The target is bacterial 6-carboxy-5,6,7,8-tetrahydropterin synthase.

Target sequence: MFELMVEDTFDAAHALRGYSGPCENLHGHTWKVQVFLKGKKLNALGLLEDFKLVKKELEAAISEFDHKLLNDLASFAARNPSCENLAEITFKKLKKRLKMLSKVTVWESSTTYASYY

Starting binder sequence: GEDFLRGFSAADVTVFFEYVDARATGRPPRAVRRRGRRVYRRLARDPDARRALDAWERRYRERLARRRR

Predicted starting complex, target first:
């Protein structure tokens, strides 16, 4: 079994509406998104998948979040732009194009993350 | 996590990002420019906030340029 990881970042603000405590204020983050692909078979070049292809798909998937207040986006009209929801939304977007996608991990800081798989 | 947006309304932050996007992709309309500059001046009073906002705009411009290639 092989696993790849490709990552990228975007810069965005968010607030978690309806929560008491520090998370209900506006915060800005440089968000890091990691995508994981898993599989058993390599192609003729010895690759599970081309890193450039995965990077391009990841960039396309997160570009809508970049330099936004996430709360203003349609994806977050009915749910808060939490790390968990970002991970799920990004996974579901990318799974349609990357069949070996096994996990998406979203970091809102250097020490805190959420994953969807 | 960046706290430099704390104390600003969602509306002001939205206006500022709209201003940056318009500036990065063309010429912002007069109203957008006026309101965006006002919000930026308030945010940028803190030197750390200014550095963060300028870094975000720089990365955004770089990402836009990559997408157009």
């Amino acid at each position: 079994m092989f696993e790849l990881m490709v990552e990228d970042t975007f810069d965005a603000a968010h607030a978690l509406r309806g929560y008491s405590g520090p998370c209900e204020n506006l915060h800005g983050h440089t968000w890091k998104v990691q995508v994981f692909l898993k599989g058993k078979k390599l192609n003729a070049l010895g690759l599970l998948e081309d890193f450039k292809l995965v990077k391009k798909e990841l960039e396309a998937a997160i570009s809508e979040f970049d330099h936004k207040l996430l709360n203003d986006l349609a994806s977050f009209a009915a749910r808060n732009p939490s790390c968990e929801n970002l991970a799920e939304i990004t996974f579901k977007k990318l799974k349609k194009r990357l069949k070996m996608l096994s996990k998406v991990t979203v970091w809102e800081s250097s020490t805190t993350y959420a994953s969807y798989y | 996590g960046e706290d430099f947006l704390r104390g600003f309304s969602a509306a002001d932050v939205t206006v500022f990002f709209e201003y940056v996007d318009a500036r990065a992709t063309g010429r912002p309309p007069r109203a957008v420019r006026r309101r965006g500059r006002r919000v930026y001046r308030r945010l940028a009073r803190d030197p750390d906030a200014r550095r963060a906002l300028d870094a975000w705009e720089r990365r955004y411009r770089e990402r836009l340029a990559r997408r157009r290639r």

None of these binders has been made or assayed; their structures and binding effects are all predictions.

The first candidate carries T14V, which is predicted to be tolerated, with about the same affinity as the starting design, the initial reference. In the binder's first helix, T14 hydrogen-bonds to target D72. Valine, similar in size but lacking the hydroxyl, instead rests against target L69, which binder F17 no longer touches. The gain and losses appear to cancel, and the reference is unchanged.

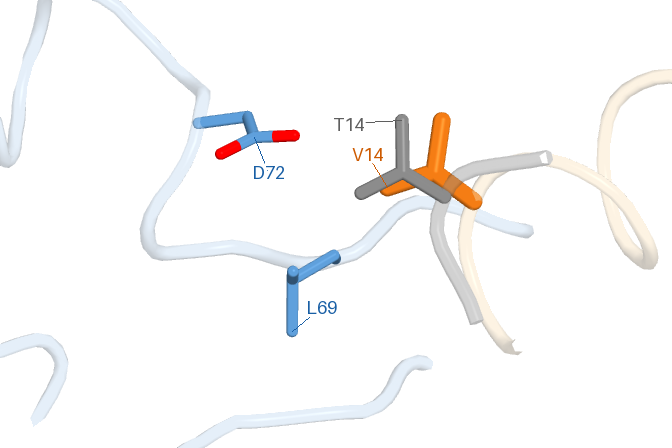
T14V beside target L69 and D72, with the old side chain in gray, the new one in orange and target residues in blue. Each close-up shows one of several predicted models, with close polar atoms joined by dashes; the description keeps to bonds found in a majority of the models.

The edit F17Y is expected to reduce affinity greatly. Binder F17, also in the first helix, lies against target A13, H67, K68 and L69. With tyrosine, the binder cannot be placed reliably on the target, so there are no new contacts to examine. The added hydroxyl may be hard to accommodate in this niche, and phenylalanine stays.

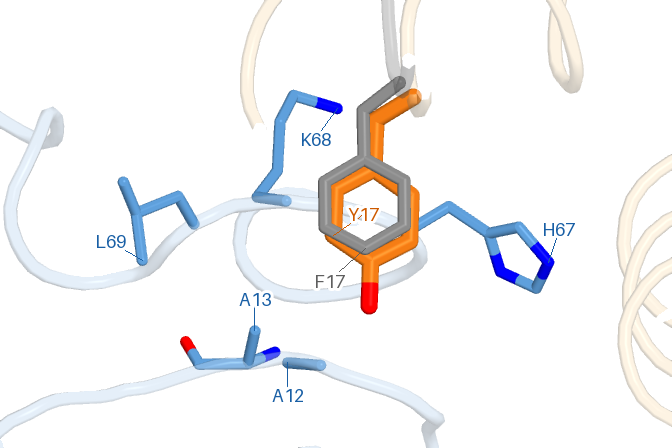
F17Y among target A12, A13, H67, K68 and L69.

With R59W and R67M together, predicted affinity decreases sharply. Both positions belong to the binder's third helix, where R59 forms a salt bridge with target D11 and a hydrogen bond to target T30, and R67 leans on target S63. The candidate has no dependable binding geometry and is dropped. Hydrophobic replacements probably suit this polar, acidic surface poorly, although the blame cannot be divided between them.

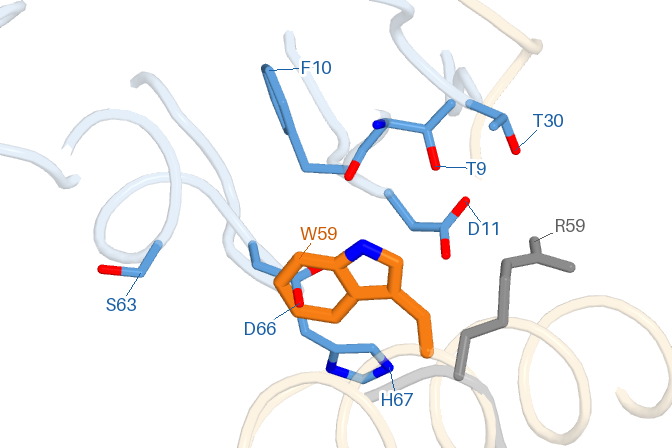
R59W, laid onto the reference pose, with target T9, D11, T30 and their neighbors.

Pairing L5Q with R66M is predicted to be severely damaging. In the reference, L5 of the binder's N-terminal loop meets target L26, while binder R66 forms a salt bridge with target E59. The edits make the first residue polar and the second uncharged. Either could matter, but no credible complex emerges to distinguish them, and neither is kept.

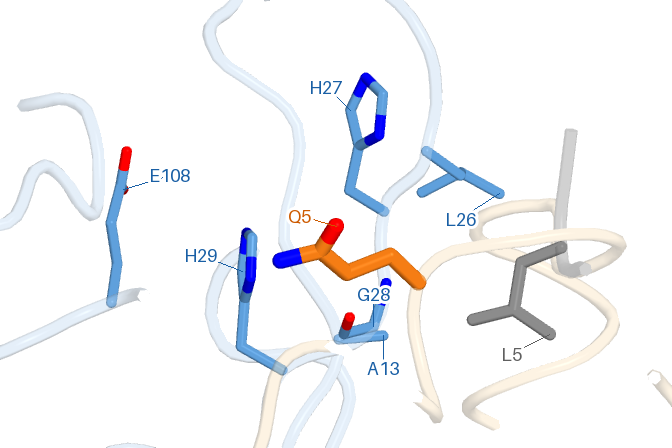
L5Q, laid onto the reference pose, near target L26, H27, G28 and H29.

A candidate bearing A10V and R67H is expected to have reduced affinity. Binder A10, in the first helix, only grazes target L26 and L69, whereas valine makes fuller contact with L69. At binder position 67, histidine trades arginine's contact with target S63 for a hydrogen bond to target E59. Binder R63 also turns to target E59 and S63, giving up its salt bridge to D11 and a hydrogen bond to T9. That diversion may outweigh the gains, and the reference stands.

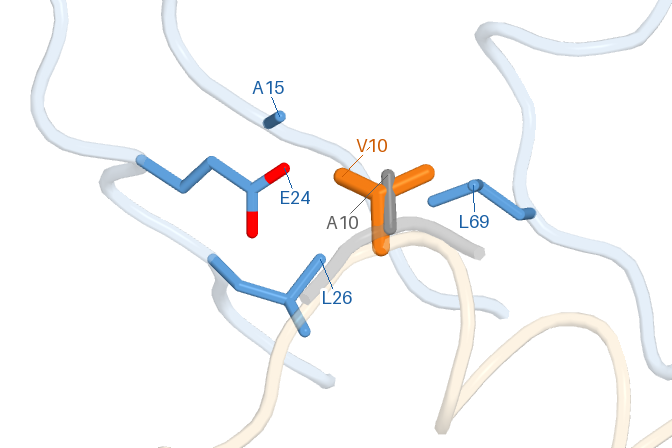
A10V with target A15, E24, L26 and L69.

When A10F is combined with R63N, predicted affinity decreases. The new phenylalanine reaches target A15, E24 and L26. In the third helix, however, binder R63 ties together target T9, F10, D11 and D66, and the short, neutral asparagine manages only a hydrogen bond to D66. Binder E2 also loses its backbone pairing with target G28. The added contacts seemingly fail to repay these losses, so both edits are discarded.

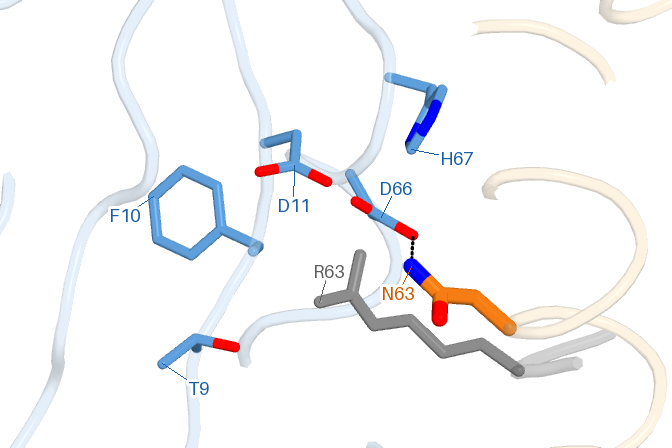
R63N facing target T9, F10, D11, D66 and H67.

The edits L5E and A10E are predicted to be damaging. Binder residue 5 moves from target L26 to H27, and the glutamate at position 10 settles against target L69. The binder's loop changes register, with F4 replacing E2 as the backbone partner of target G28. Placing carboxylates near leucines may be costly, as may the rearrangement itself. The pair is not adopted.

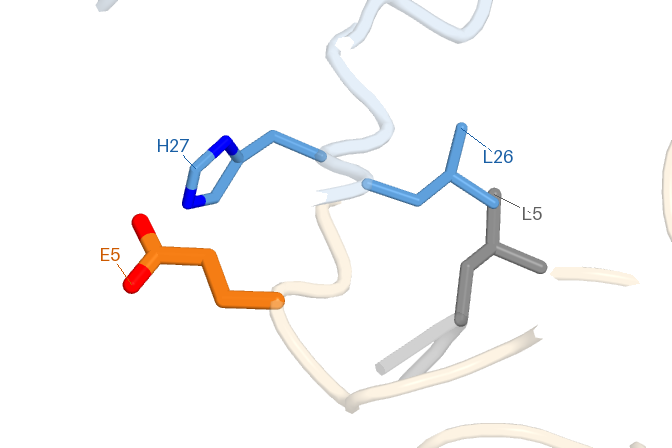
L5E near target L26 and H27, with the old binder laid onto the new pose.

Together, D3Q and R63F are expected to reduce affinity drastically. Binder D3, in the loop, merely brushes target H27, while binder R63 forms salt bridges with target D11 and D66 and hydrogen bonds to T9, none of which a phenyl ring can supply. This makes R63F the likelier cause, but the edits are not separated and the modelled placement is unreliable. The starting design remains the reference.

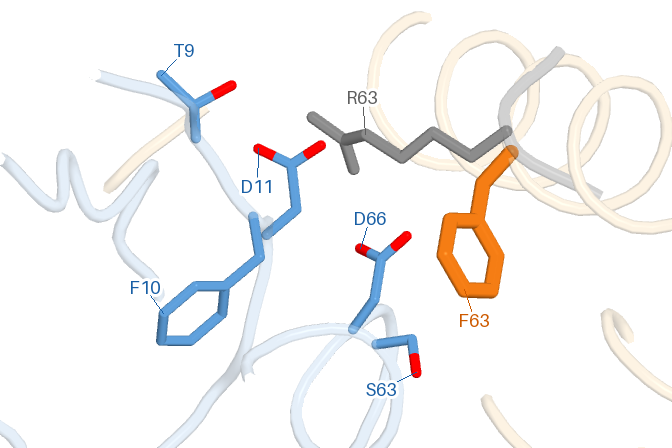
R63F, laid onto the reference pose, with target T9, F10, D11, S63 and D66.

The combination of R6E and T14R is predicted to be advantageous. Binder position 6, in the loop, only skims target L26 before and after. At position 14, arginine converts the hydrogen bond with target D72 into a salt bridge and also lies along target L69, offering both a charged tip and a nonpolar stem. Binder F17 gains a backbone hydrogen bond with target H67, and binder F4 and L5 replace E2 against target G28. The contacts suggest a larger role for T14R, though it is not isolated. Both edits enter the new reference.

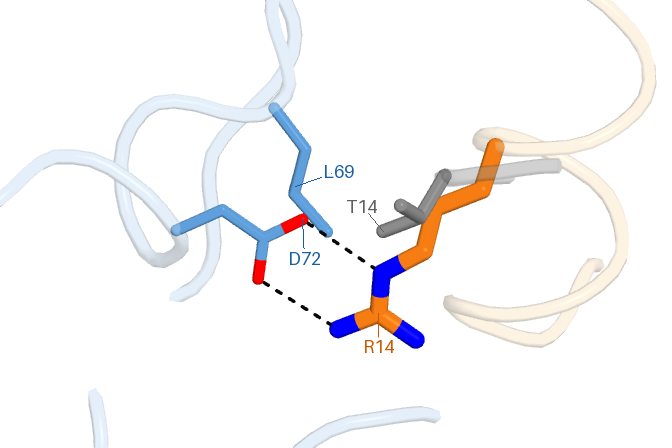
T14R beside target L69 and D72.

On this background, Y60M causes a steep decrease in predicted affinity. Binder Y60, in the third helix, sits against target H67, and methionine does the same. Around it, binder D21 gains a hydrogen bond to that histidine, but binder F17 loses its backbone bond there and binder L5 leaves target G28. A flexible chain may support the histidine less well than a flat ring, and tyrosine is retained.

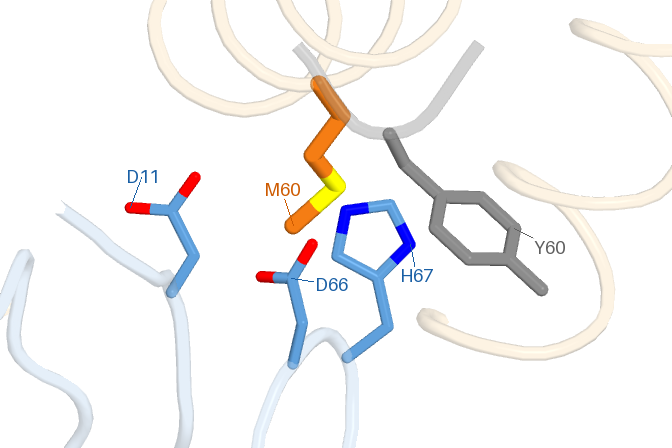
Y60M with target D11, D66 and H67.

Applied to the current reference, F17Y is predicted to be highly damaging. Tyrosine still touches target H67 and K68 but loses target A13 and the backbone hydrogen bond with H67. Binder R59 also loses its bond to target T30. Since the side chains differ only by a hydroxyl, the site seems to lack either room or a partner for that group. The edit is rejected.

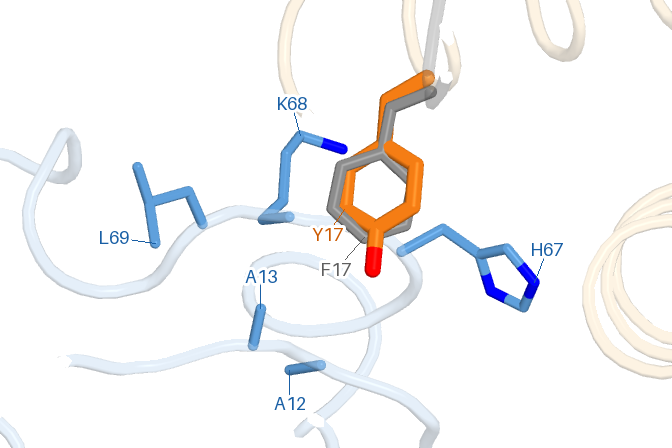
F17Y surrounded by target A12, A13, H67, K68 and L69.

Introducing F17H with R59K is expected to reduce affinity markedly. The smaller, more polar histidine stays with target H67 and bonds to its backbone, but no longer reaches target A13 or K68. Lysine preserves the salt bridge to target D11 without arginine's bond to T30, and binder W56 loses its hydrogen bond to target D11. Each replacement appears to do only part of the original job, and neither is carried forward.

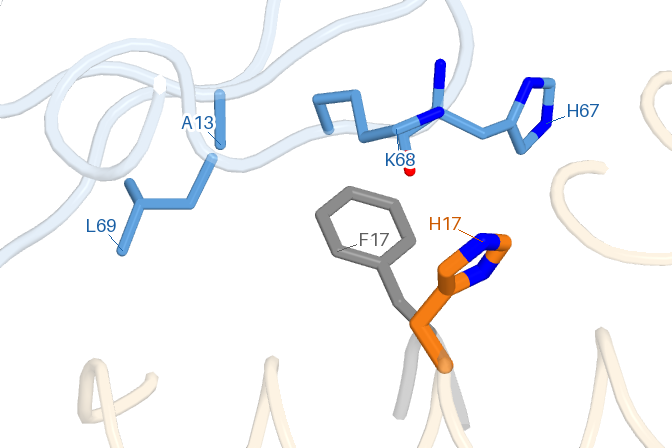
F17H with target A13, H67, K68 and L69.

For L5I, predicted affinity decreases. The binder's leucine lies against target H27 and G28 in the reference, whereas isoleucine is left with a hydrogen bond between its backbone and that of G28. Binder F4 also parts from target G28, and binder R67 loses a salt bridge to target D66. Branching next to the backbone may alter how the loop settles, so leucine stays.

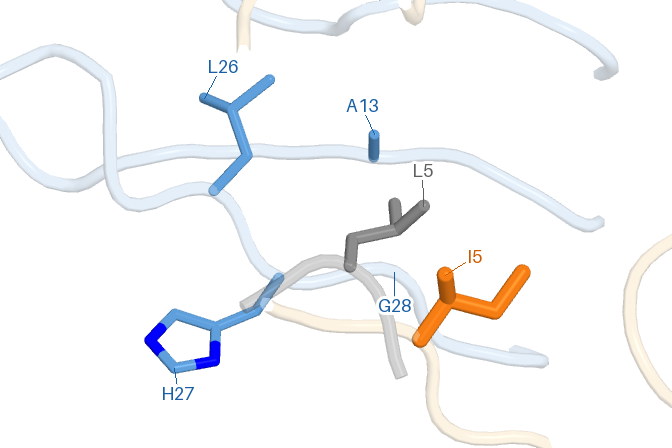
L5I near target A13, L26, H27 and G28.

The single edit R63H is predicted to be severely damaging. The binder's arginine hydrogen-bonds to the backbone and side chain of target T9 while bridging target D11 and D66. With histidine, no trustworthy arrangement of the complex is found. Being shorter and mostly neutral, it presumably cannot span the aspartates or balance their charge. Here the loss can be assigned to position 63 alone, and the reference holds.

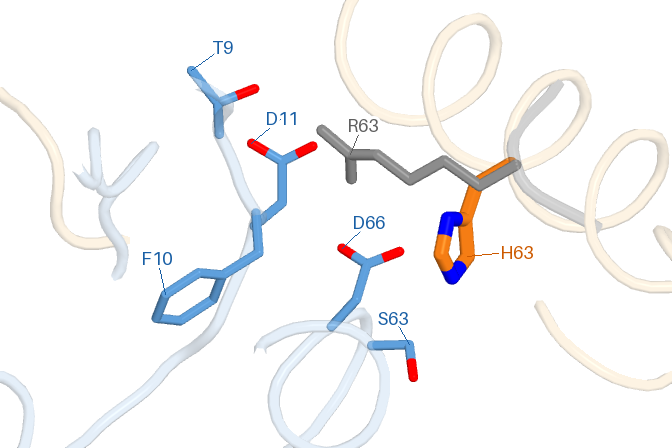
R63H, laid onto the reference pose, with target T9, F10, D11, S63 and D66.

When G1L accompanies A10V, predicted affinity decreases greatly. The binder's terminal glycine has a glancing contact with target S109, and leucine finds no lasting partner. Valine at binder position 10 meets target E24, in place of alanine's faint contacts with L26 and L69, while binder F17 loses its backbone bond with target H67. These modest shifts do not explain so large an effect. The candidate is set aside.

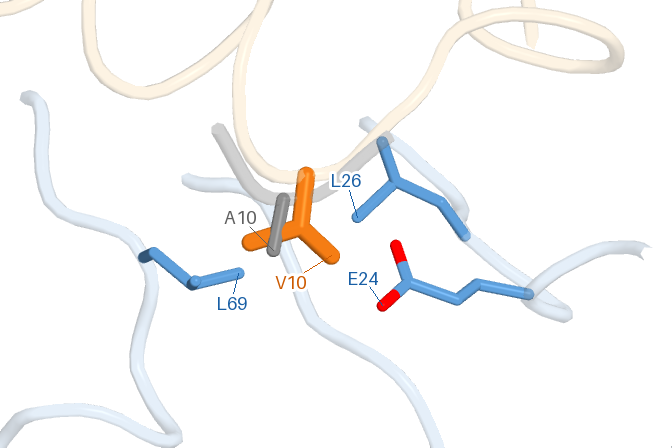
A10V with target E24, L26 and L69.

The edit Y60T is expected to reduce affinity strongly. Threonine keeps contact with target H67 and even adds a hydrogen bond to it. Yet binder F17 loses its backbone bond with that histidine, binder W56 leaves target A12, and binder L5 leaves target G28. A new polar bond is apparently no substitute for the ring's bulk, and the edit is dropped.

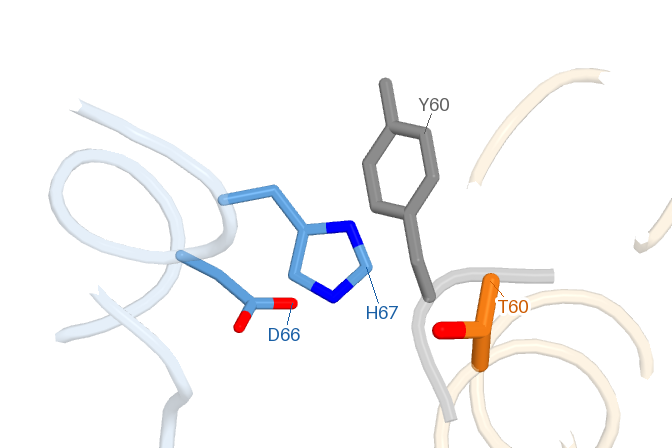
Y60T beside target D66 and H67.

At the same position, Y60L is predicted to be damaging. Leucine also touches target H67, and binder W56 gains a backbone bond to it, but binder F17 loses its own and binder R67 separates from target S63 and D66. The penalty is milder than with methionine or threonine, perhaps because leucine better imitates the ring's bulk. All three disrupt the same F17 bond, suggesting that tyrosine, which is kept, helps organize the binder around target H67.

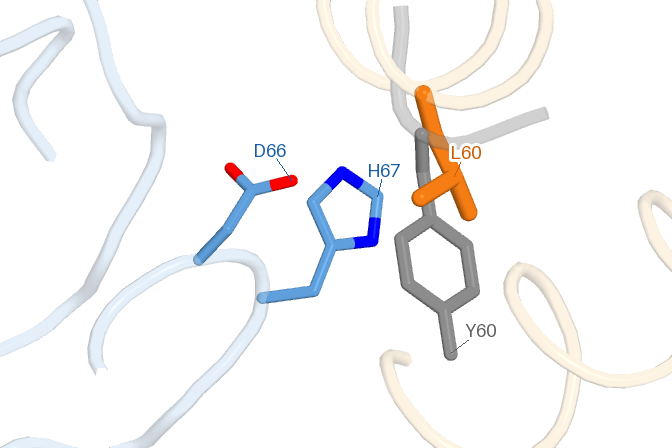
Y60L beside target D66 and H67.

With R59Y and R63K in one candidate, predicted affinity decreases by a wide margin. Tyrosine at binder position 59 exchanges the salt bridge with target D11 and the hydrogen bond to T30 for a hydrogen bond to target T9. Lysine at binder position 63 holds on to the backbone of target T9 but, despite its positive charge, pairs with neither D11 nor D66. Binder F17 also shifts from target A13 to A12 and loses its backbone bond with H67. Leaving target D11 without either arginine is a plausible cause, to which both edits contribute, and neither is adopted.

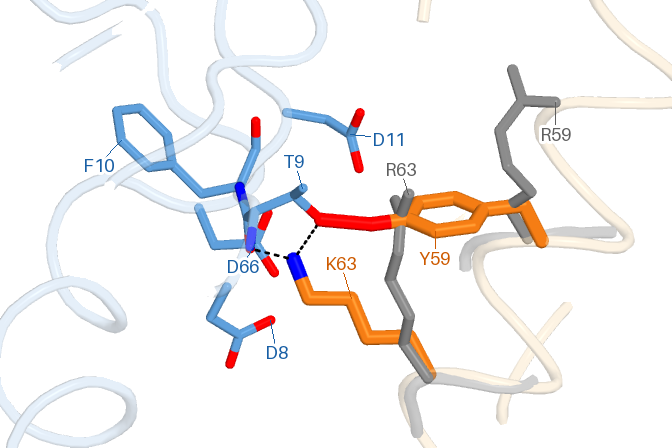
R63K and R59Y with target D8, T9, F10, D11 and D66, with the old binder laid onto the new pose.

The edit L53A is expected to enhance affinity. Binder position 53 lies in the third helix, and neither leucine nor alanine makes persistent contact with the target. Elsewhere, binder F4 and L5 withdraw from target G28. The contacts do not account for the gain, though a smaller side chain might let the binder's helices or loop settle differently. This candidate becomes the reference.

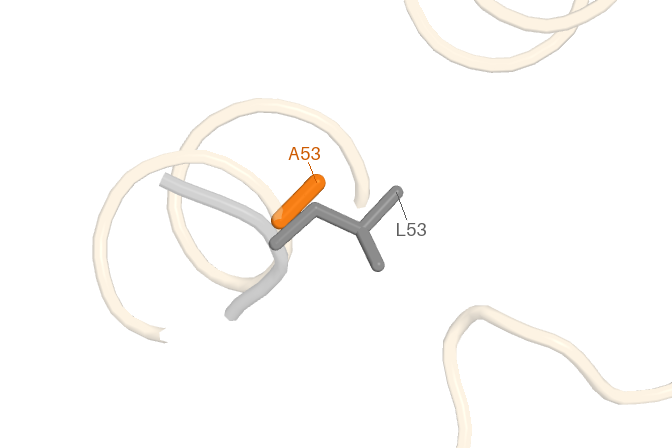
L53A, with no target residue near enough to be drawn.

The best design overall thus carries R6E, T14R and L53A. Its predicted affinity is far higher than that of the starting binder, and its interface is modelled with confidence.

Final binder sequence: GEDFLEGFSAADVRVFFEYVDARATGRPPRAVRRRGRRVYRRLARDPDARRAADAWERRYRERLARRRR

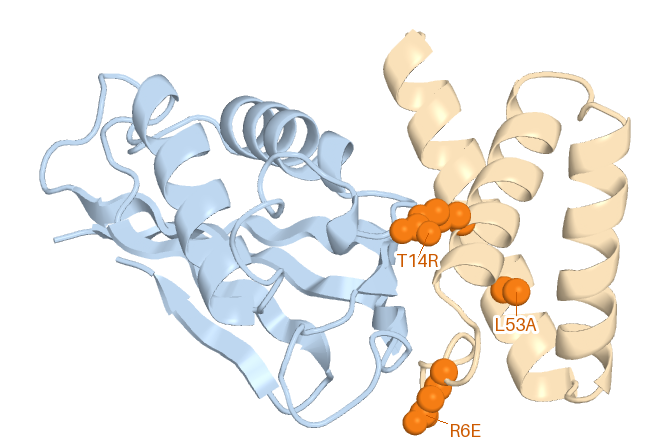
The final complex, with the target in pale blue, the binder in pale orange and side chains that differ from the start as orange spheres.

For this target, the predictions favor a binder that meets the acidic surface with arginines. Binder R63 spans target D11 and D66 while hydrogen-bonding to T9, and binder R59 links target D11 and T30. Binder R14, R66 and R67 add salt bridges to target D72, E59 and D66, respectively, although the benefit of R14 is seen only together with R6E. Aromatic side chains carry much of the rest. Phenylalanine at binder position 17 fits among target A13, H67, K68 and L69, and tyrosine at position 60 joins binder V20 against target H67. Binder W56, never edited, covers target D11, A12, G28 and H29. Away from the contact surface, alanine is preferred to leucine at binder position 53.

The predictions argue against replacing binder R63 or R59, even with lysine, though only R63H is examined alone. They also disfavor a more polar ring at binder position 17, the nonaromatic side chains tried at position 60, and isoleucine at position 5. Every candidate with a larger residue at binder position 10 also has lower predicted affinity, but always in the company of another edit.